# Mutating a minibinder against an archaeal thioredoxin

A tryptophan sits on a loop of this archaeal thioredoxin, just ahead of its pair of cysteines. The starting design, a 90-residue minibinder, laid its fourth and fifth helices against that tryptophan and the surrounding surface. All structures and binding effects here were computed with a model, and none was measured.

Target sequence: MVEDEELEMIRARKLNALMEGKNKGDVRMAGTVEIITDATFESFIKKDKLVVIDCWAPWCGPCRALAPKIEELSNEMADKISFGKLNTDENEGVPMRFNISAIPTLLIFKNGNFVDRIVGSGTKEFMKSKFEKHL

Starting binder: MDIYEVLREIIKRLNRKYYKRWFKFLVELIEEFEGAEEIIEKLLKTERGKRRVNFFISQFDDDDELSDEELKEEMKESFKKFIEQARKEL

Structure prediction before any mutation:
Amino acid sequence: MVEDEELEMIRARKLNALMEGKNKGDVRMAGTVEIITDATFESFIKKDKLVVIDCWAPWCGPCRALAPKIEELSNEMADKISFGKLNTDENEGVPMRFNISAIPTLLIFKNGNFVDRIVGSGTKEFMKSKFEKHL
Amino acid sequence: MDIYEVLREIIKRLNRKYYKRWFKFLVELIEEFEGAEEIIEKLLKTERGKRRVNFFISQFDDDDELSDEELKEEMKESFKKFIEQARKEL
Repeated sequence: MVEDEELEMIRARKLNALMEGKNKGDVRMAGTVEIITDATFESFIKKDKLVVIDCWAPWCGPCRALAPKIEELSNEMADKISFGKLNTDENEGVPMRFNISAIPTLLIFKNGNFVDRIVGSGTKEFMKSKFEKHL
Repeated sequence: MDIYEVLREIIKRLNRKYYKRWFKFLVELIEEFEGAEEIIEKLLKTERGKRRVNFFISQFDDDDELSDEELKEEMKESFKKFIEQARKEL
């Protein structure tokens, strides 16, 4: 019977092997979640047909748990969607403008216009289906 | 100002199923961390500060499967970081 501790060690070794394998060539752009601010927000939401902004804070545990799911989606959907993240401790303008009252919150923009939001965390599949609704 | 009455109203506006449990733990955290009450009082004096307190409370919305002990530990870690960040800015 494999204990939970053994499973965690197995996952850690698999992650390490993946990190070592990245030196064998990276032929595709890795998805990038761009750091945005109140100052860069307007230009960022206009840069692509569909843009998603992850509103978060460093002390927010659920926000940090969401981040790897967003990184994965940024890789899978890089040809369709631009992803950014905005630290709400450092940027008050965007939260005020869009009346964000909870974090994590994903803001979804189509052709520079606000079209939807996801409040709270969720599964990768749920978020992907929400984004695809607006493609 | 009575910060506890303001905090109670914030929690109620978030329409939390477990607001009594949350309020109890938040009060305990404020009492446990020296200087936290003063920091929160300063935050609650501005709309920016109120929004940041609201964000802190909002992150635990769907933690109904955690025991009281588990939830309090998660809140404690997050609260310490939140207060430390706020102190640097005030």

Each mutant was made from the running best, initially the starting binder. Mutated residues always belong to the binder.

## Leucine in place of Gln85

Gln85, on helix 5, only grazed the target's Asp89. Relative to the running best, leucine was predicted to favor complex formation. It packed against the target's Pro58, whose nonpolar ring probably suited a hydrocarbon side chain better than an amide. This mutant became the running best.

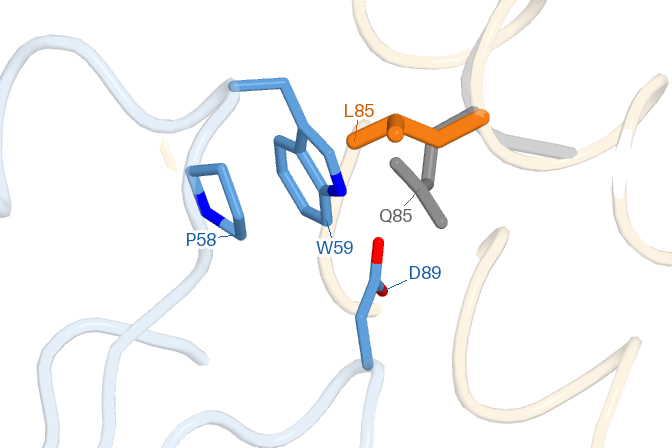
Leucine (orange) in place of Gln85 (gray), with the target's Pro58, Trp59 and Asp89 in blue. These views use one predicted model apiece and draw its polar contacts as dashes; the description keeps to bonds found in a majority of the models.

## Tyrosine in place of Arg48

Arg48, on helix 4, hydrogen-bonded to the backbone of the target's Asp89 and lay against its Glu92, forming a salt bridge. In predicted binding, tyrosine made the binder far inferior to the running best, and it was dropped. No reliable pose emerged, but a rigid, neutral ring presumably could not replace arginine's reach and charge at this acidic patch.

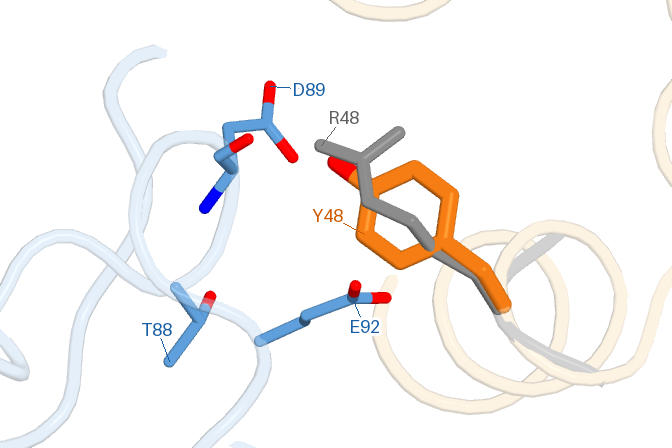
Tyrosine in place of Arg48, laid onto the earlier pose, with the target's Thr88, Asp89 and Glu92.

## Tyrosine in place of Phe82

Phe82, on helix 5, rested against the target's Trp59. In the tyrosine mutant, predicted recognition of the target was poorer, so phenylalanine stayed. The ring still met Trp59, and the cost may have come from putting a hydroxyl in nonpolar surroundings.

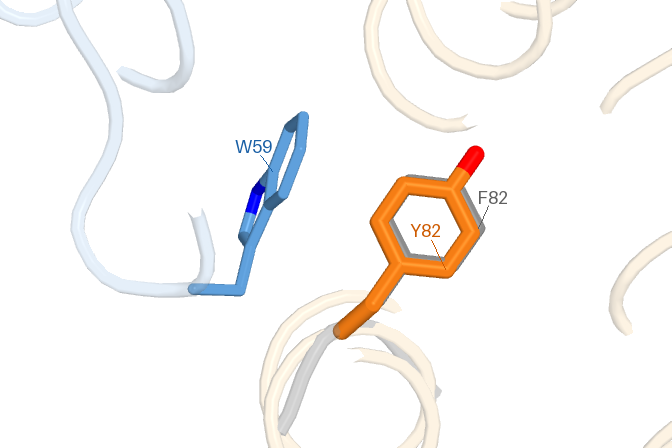
Tyrosine in place of Phe82, with the old binder laid onto the new pose and the target's Trp59 drawn.

## Serine in place of Gln59

The binder's Gln59, on helix 4, touched the target's Trp59, Cys60 and Pro62 and hydrogen-bonded to its Gly61 backbone. With serine, the binder was expected to hold on more loosely than the running best. Serine seemed too short, only brushing that loop. New contacts formed elsewhere, but the binder's Ser58 lost its hydrogen bond to the target's Ile103. Glutamine stayed.

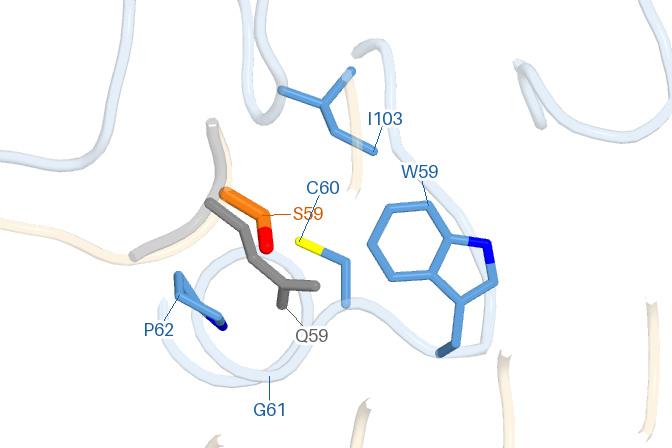
Serine in place of Gln59, with the target's Trp59, Cys60, Gly61, Pro62 and Ile103.

## Leucine in place of Phe55, isoleucine in place of Lys81

Phe55, on helix 4, nestled among the target's Trp59, Thr88, Pro95 and Ile100 through Ile103, while Lys81, on helix 5, leaned on the same tryptophan. Relative to the running best, the pair was predicted to favor complex formation, and both were carried forward.

Leu55 kept the old partners except Thr88 and Pro95, and Ile81 covered the target's Pro58 as well as Trp59. Better nonpolar packing could explain the gain, though neither mutation was tested alone.

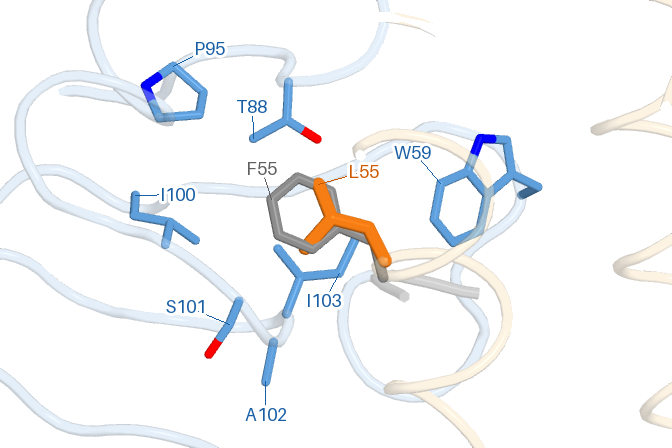
Leucine in place of Phe55, with the target's Trp59, Thr88, Pro95 and Ile100 through Ile103.

## Valine in place of Ile39

Ile39, on helix 3, had no lasting contact with the target. In modelled binding, valine left the binder on par with the running best. It also stayed off the interface and was not kept.

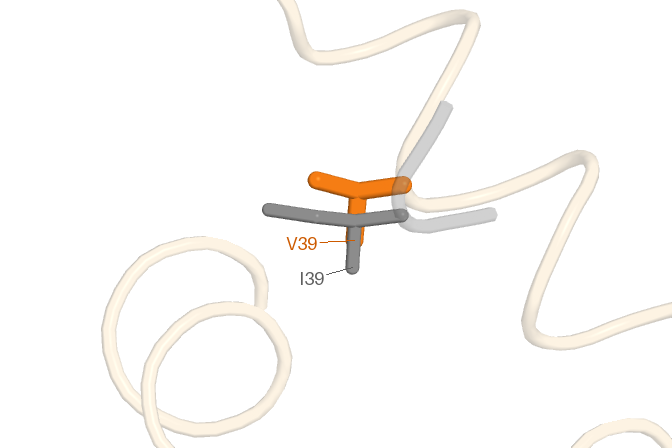
Valine in place of Ile39, with no target residue close enough to draw.

## Isoleucine in place of Arg52, tyrosine in place of Ser58

On helix 4, Arg52 formed a salt bridge with the target's Asp89, while Ser58 touched the target's Ala102 and hydrogen-bonded to its Ile103 backbone. In this mutant, predicted recognition was far poorer, and both mutations were discarded. Ile52 only skimmed the target, and Tyr58 met Ala102 without the hydrogen bond. Either lost polar interaction, or both, could have been responsible.

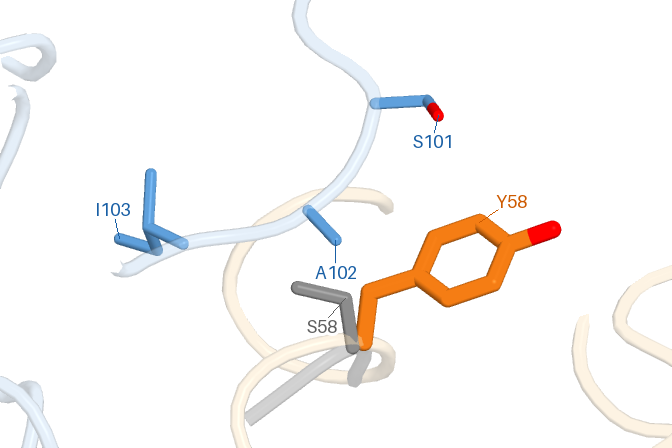
Tyrosine in place of Ser58, with the target's Ser101, Ala102 and Ile103.

## Proline in place of Ser58, leucine in place of Glu89

Ser58 engaged the target's Ala102 and Ile103, whereas the binder's Glu89, at the end of helix 5, had no regular partner on the target. After both mutations, the binder was expected to hold on more loosely than the running best, and neither was kept. Pro58 merely grazed the target's Ser101. Proline cannot donate a hydrogen bond and strains helices, making it the likelier cause, although it was not tested alone.

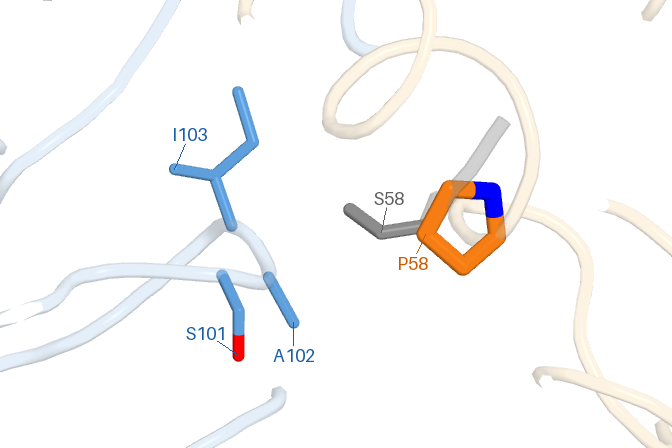
Proline in place of Ser58, with the target's Ser101, Ala102 and Ile103.

## Aspartate in place of Glu89

The binder's Glu89 made no consistent target contact. Relative to the running best, aspartate was predicted to leave complex formation unaffected, and it was not adopted. It found no partner either. The binder's Arg48 lost its salt bridge to the target's Glu92, suggesting that this bridge alone was dispensable.

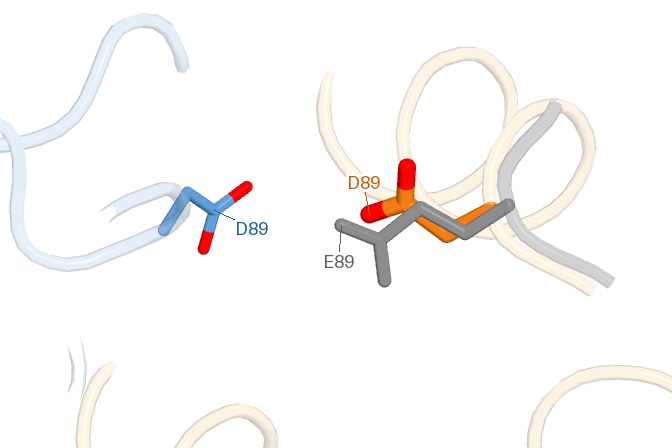
Aspartate in place of the binder's Glu89, with the target's Asp89.

## Isoleucine in place of Ser58

Ser58 sat against the target's Ala102 and bonded to its Ile103 backbone. In predicted binding, isoleucine made the binder inferior to the running best, so serine stayed. Ile58 still touched Ala102 but lacked the hydrogen bond, and the binder's Gln59 came off the target's Pro62. As the tyrosine and proline mutants had hinted, this spot seemed to suit a small hydrogen-bonding residue.

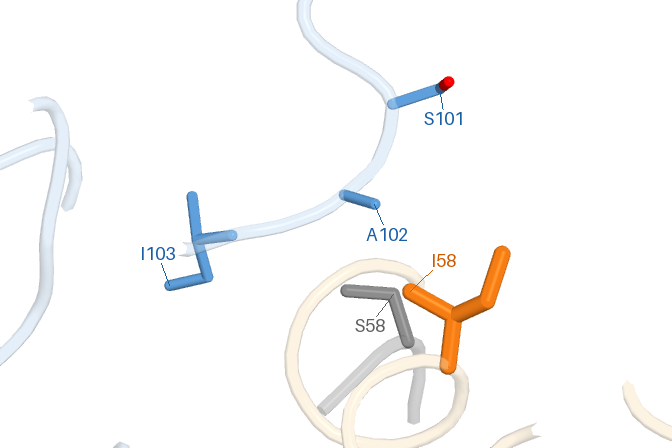
Isoleucine in place of Ser58, with the target's Ser101, Ala102 and Ile103.

## Glutamate in place of Arg48, threonine in place of Ile81

Arg48 engaged the target's Asp89 and Glu92, and Ile81 covered its Pro58 and Trp59. In this mutant, computed recognition was poorer, and the pair was dropped. Glu48 lost the hydrogen bond and salt bridge and put a negative charge beside Glu92, while Thr81 kept both partners. Repulsion was a plausible cause, though threonine's polarity may have contributed.

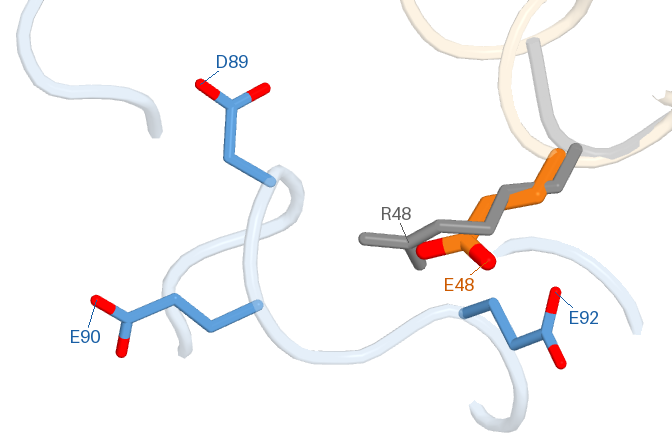
Glutamate in place of Arg48, with the target's Asp89, Glu90 and Glu92.

## Tyrosine in place of Leu55

Leu55 lay against the target's Trp59 and Ile100 through Ile103. With tyrosine, the binder was expected to grip more loosely than the running best, so leucine remained. Tyr55 reached the target's Thr88 and hydrogen-bonded to its Ile100 backbone but left Ala102, and the binder's Ile81 lost the target's Pro58. The larger, more polar side chain may have disturbed more packing than its new bond repaid.

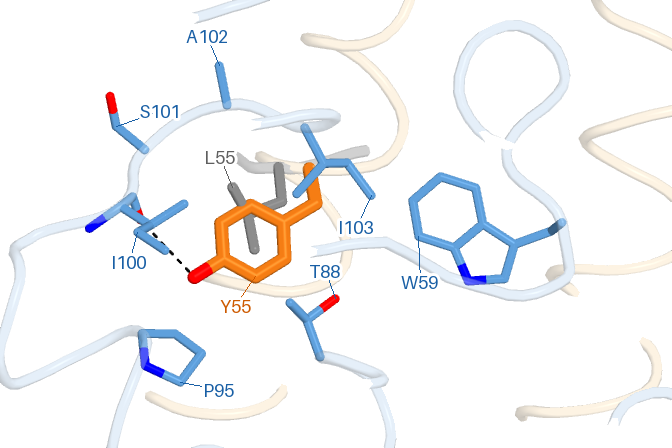
Tyrosine in place of Leu55, with the target's Trp59, Thr88, Pro95 and Ile100 through Ile103.

## Valine in place of Phe33

Phe33 sat in a binder loop without lasting target contacts. Relative to the running best, valine left predicted complex formation essentially unchanged, probably because it too lay away from the interface. It was not retained.

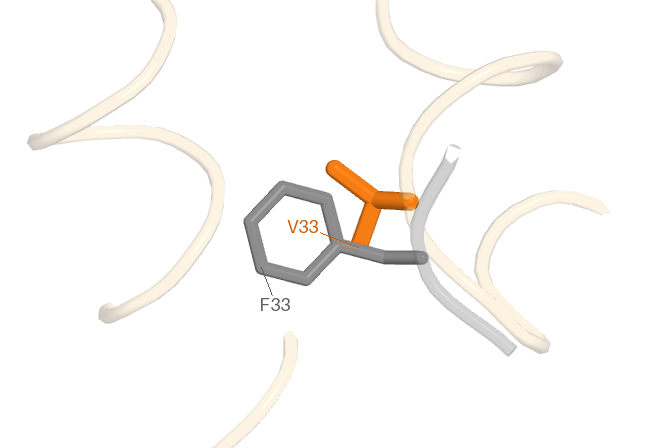
Valine in place of Phe33, with no target residue near enough to show.

## Arginine in place of Phe56, glutamate in place of Leu85

Phe56, on helix 4, pressed against the target's Trp59, and Leu85 against its Pro58. In modelled binding, the pair made the binder far inferior to the running best, and it was discarded.

Both new residues kept those partners, but brought charge to a nonpolar patch, which probably hurt. Contacts also shifted along the target's Ile100 to Ile103 loop, where the binder's Ser58 moved its hydrogen bond from Ile103 to Ser101. The two mutations' effects could not be separated.

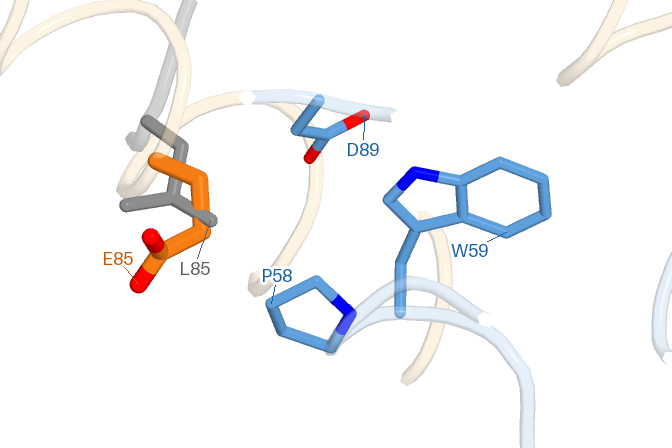
Glutamate in place of Leu85, with the target's Pro58, Trp59 and Asp89.

## Methionine in place of Phe82

Phe82 lay against the target's Trp59. In the methionine mutant, predicted recognition was poorer, and the running best stood. The contact survived, but a flexible chain perhaps supported the tryptophan less well than a flat ring.

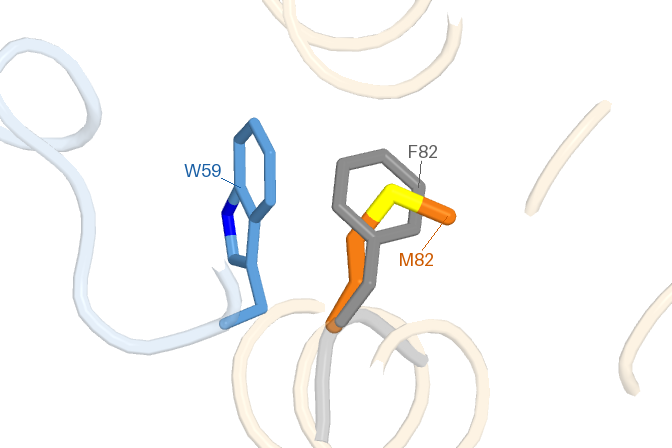
Methionine in place of Phe82, with the target's Trp59 and the old binder laid onto the new pose.

## Histidine in place of Phe82

Phe82 offered the target's Trp59 a nonpolar ring. With histidine, the binder was expected to hold on far more loosely than the running best, so phenylalanine stayed. His82 still touched Trp59, while the binder's Arg51 lost the target's Met96. Those contacts hardly explained so large a drop, but tyrosine, methionine and histidine together suggested a preference for a side chain both aromatic and nonpolar.

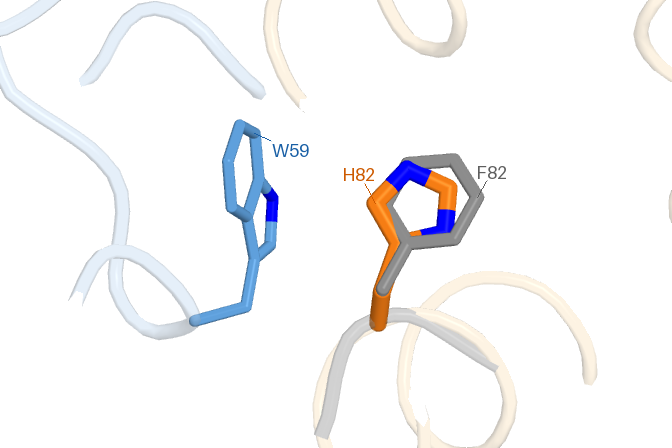
Histidine in place of Phe82, with the target's Trp59 and the old binder laid onto the new pose.

## Lysine in place of Arg13

Arg13, on helix 1, had no stable target contact. Relative to the running best, lysine was predicted to leave complex formation unaffected. It preserved the charge, likewise stayed clear of the target, and was not carried forward.

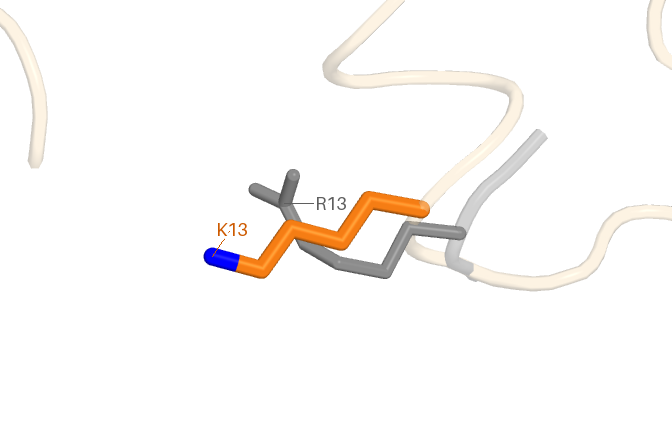
Lysine in place of Arg13, with no target residue close enough to draw.

## Arginine in place of Asp61

Asp61, in a binder loop, made no persistent target contact. In predicted binding, arginine made the binder superior to the running best, and it was kept. Arg61 only brushed the target's Gly120, too little to explain the gain. Elsewhere, the binder's Glu74 gained a salt bridge with the target's Arg64, and the binder's Leu55 lost the target's Ile103, so the benefit may have been indirect.

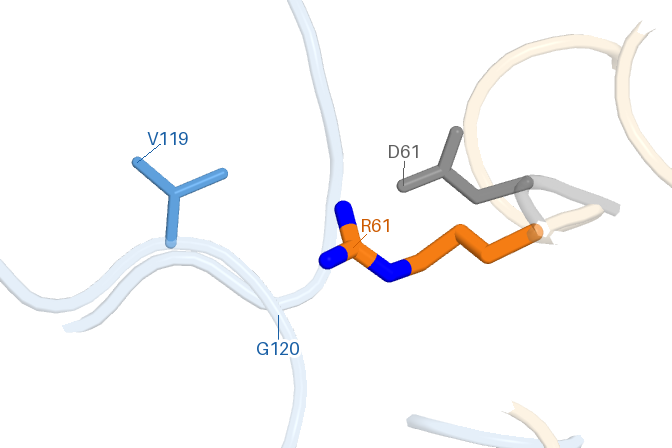
Arginine in place of Asp61, with the target's Val119 and Gly120.

## The final design

The overall best carried leucine in place of Phe55, arginine in place of Asp61, isoleucine in place of Lys81 and leucine in place of Gln85. It was predicted to bind far better than the start, with a confidently modelled interface.

Final binder: MDIYEVLREIIKRLNRKYYKRWFKFLVELIEEFEGAEEIIEKLLKTERGKRRVNLFISQFRDDDELSDEELKEEMKESFKIFIELARKEL

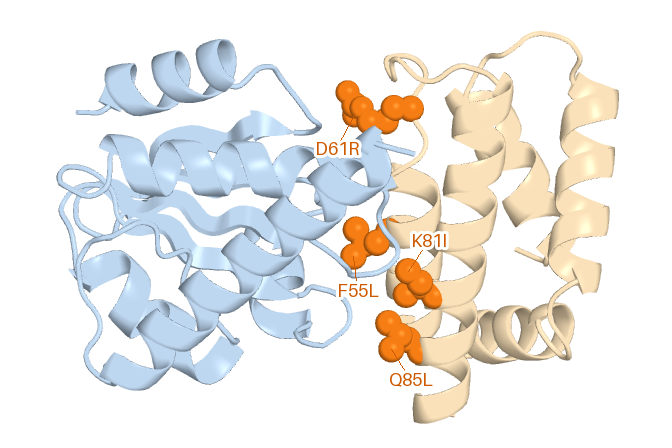
The final complex, with the target pale blue, the binder pale orange and side chains that differ from the start as orange spheres.

## What this target wants

The predictions favored nonpolar cover for the target's Pro58 and Trp59, supplied by the binder's Leu55, Phe56, Ile81, Phe82 and Leu85. Around that patch, they favored hydrogen bonds to the target's backbone, from a small Ser58 to its Ile103 and from a longer Gln59 to its Gly61. Charge belonged at the edges, with the binder's Arg48, Arg51 and Arg52 facing the target's Asp89 and Glu92, and arginine preferred over aspartate at binder position 61.

The predictions argued against tyrosine at binder positions 48 and 55, a bulky residue at 58, a short one at 59, and a polar ring or flexible chain at 82. With less certainty, since these came in pairs, they also disfavored an acid at 48, losing the arginine at 52, proline at 58, and charged residues at 56 and 85.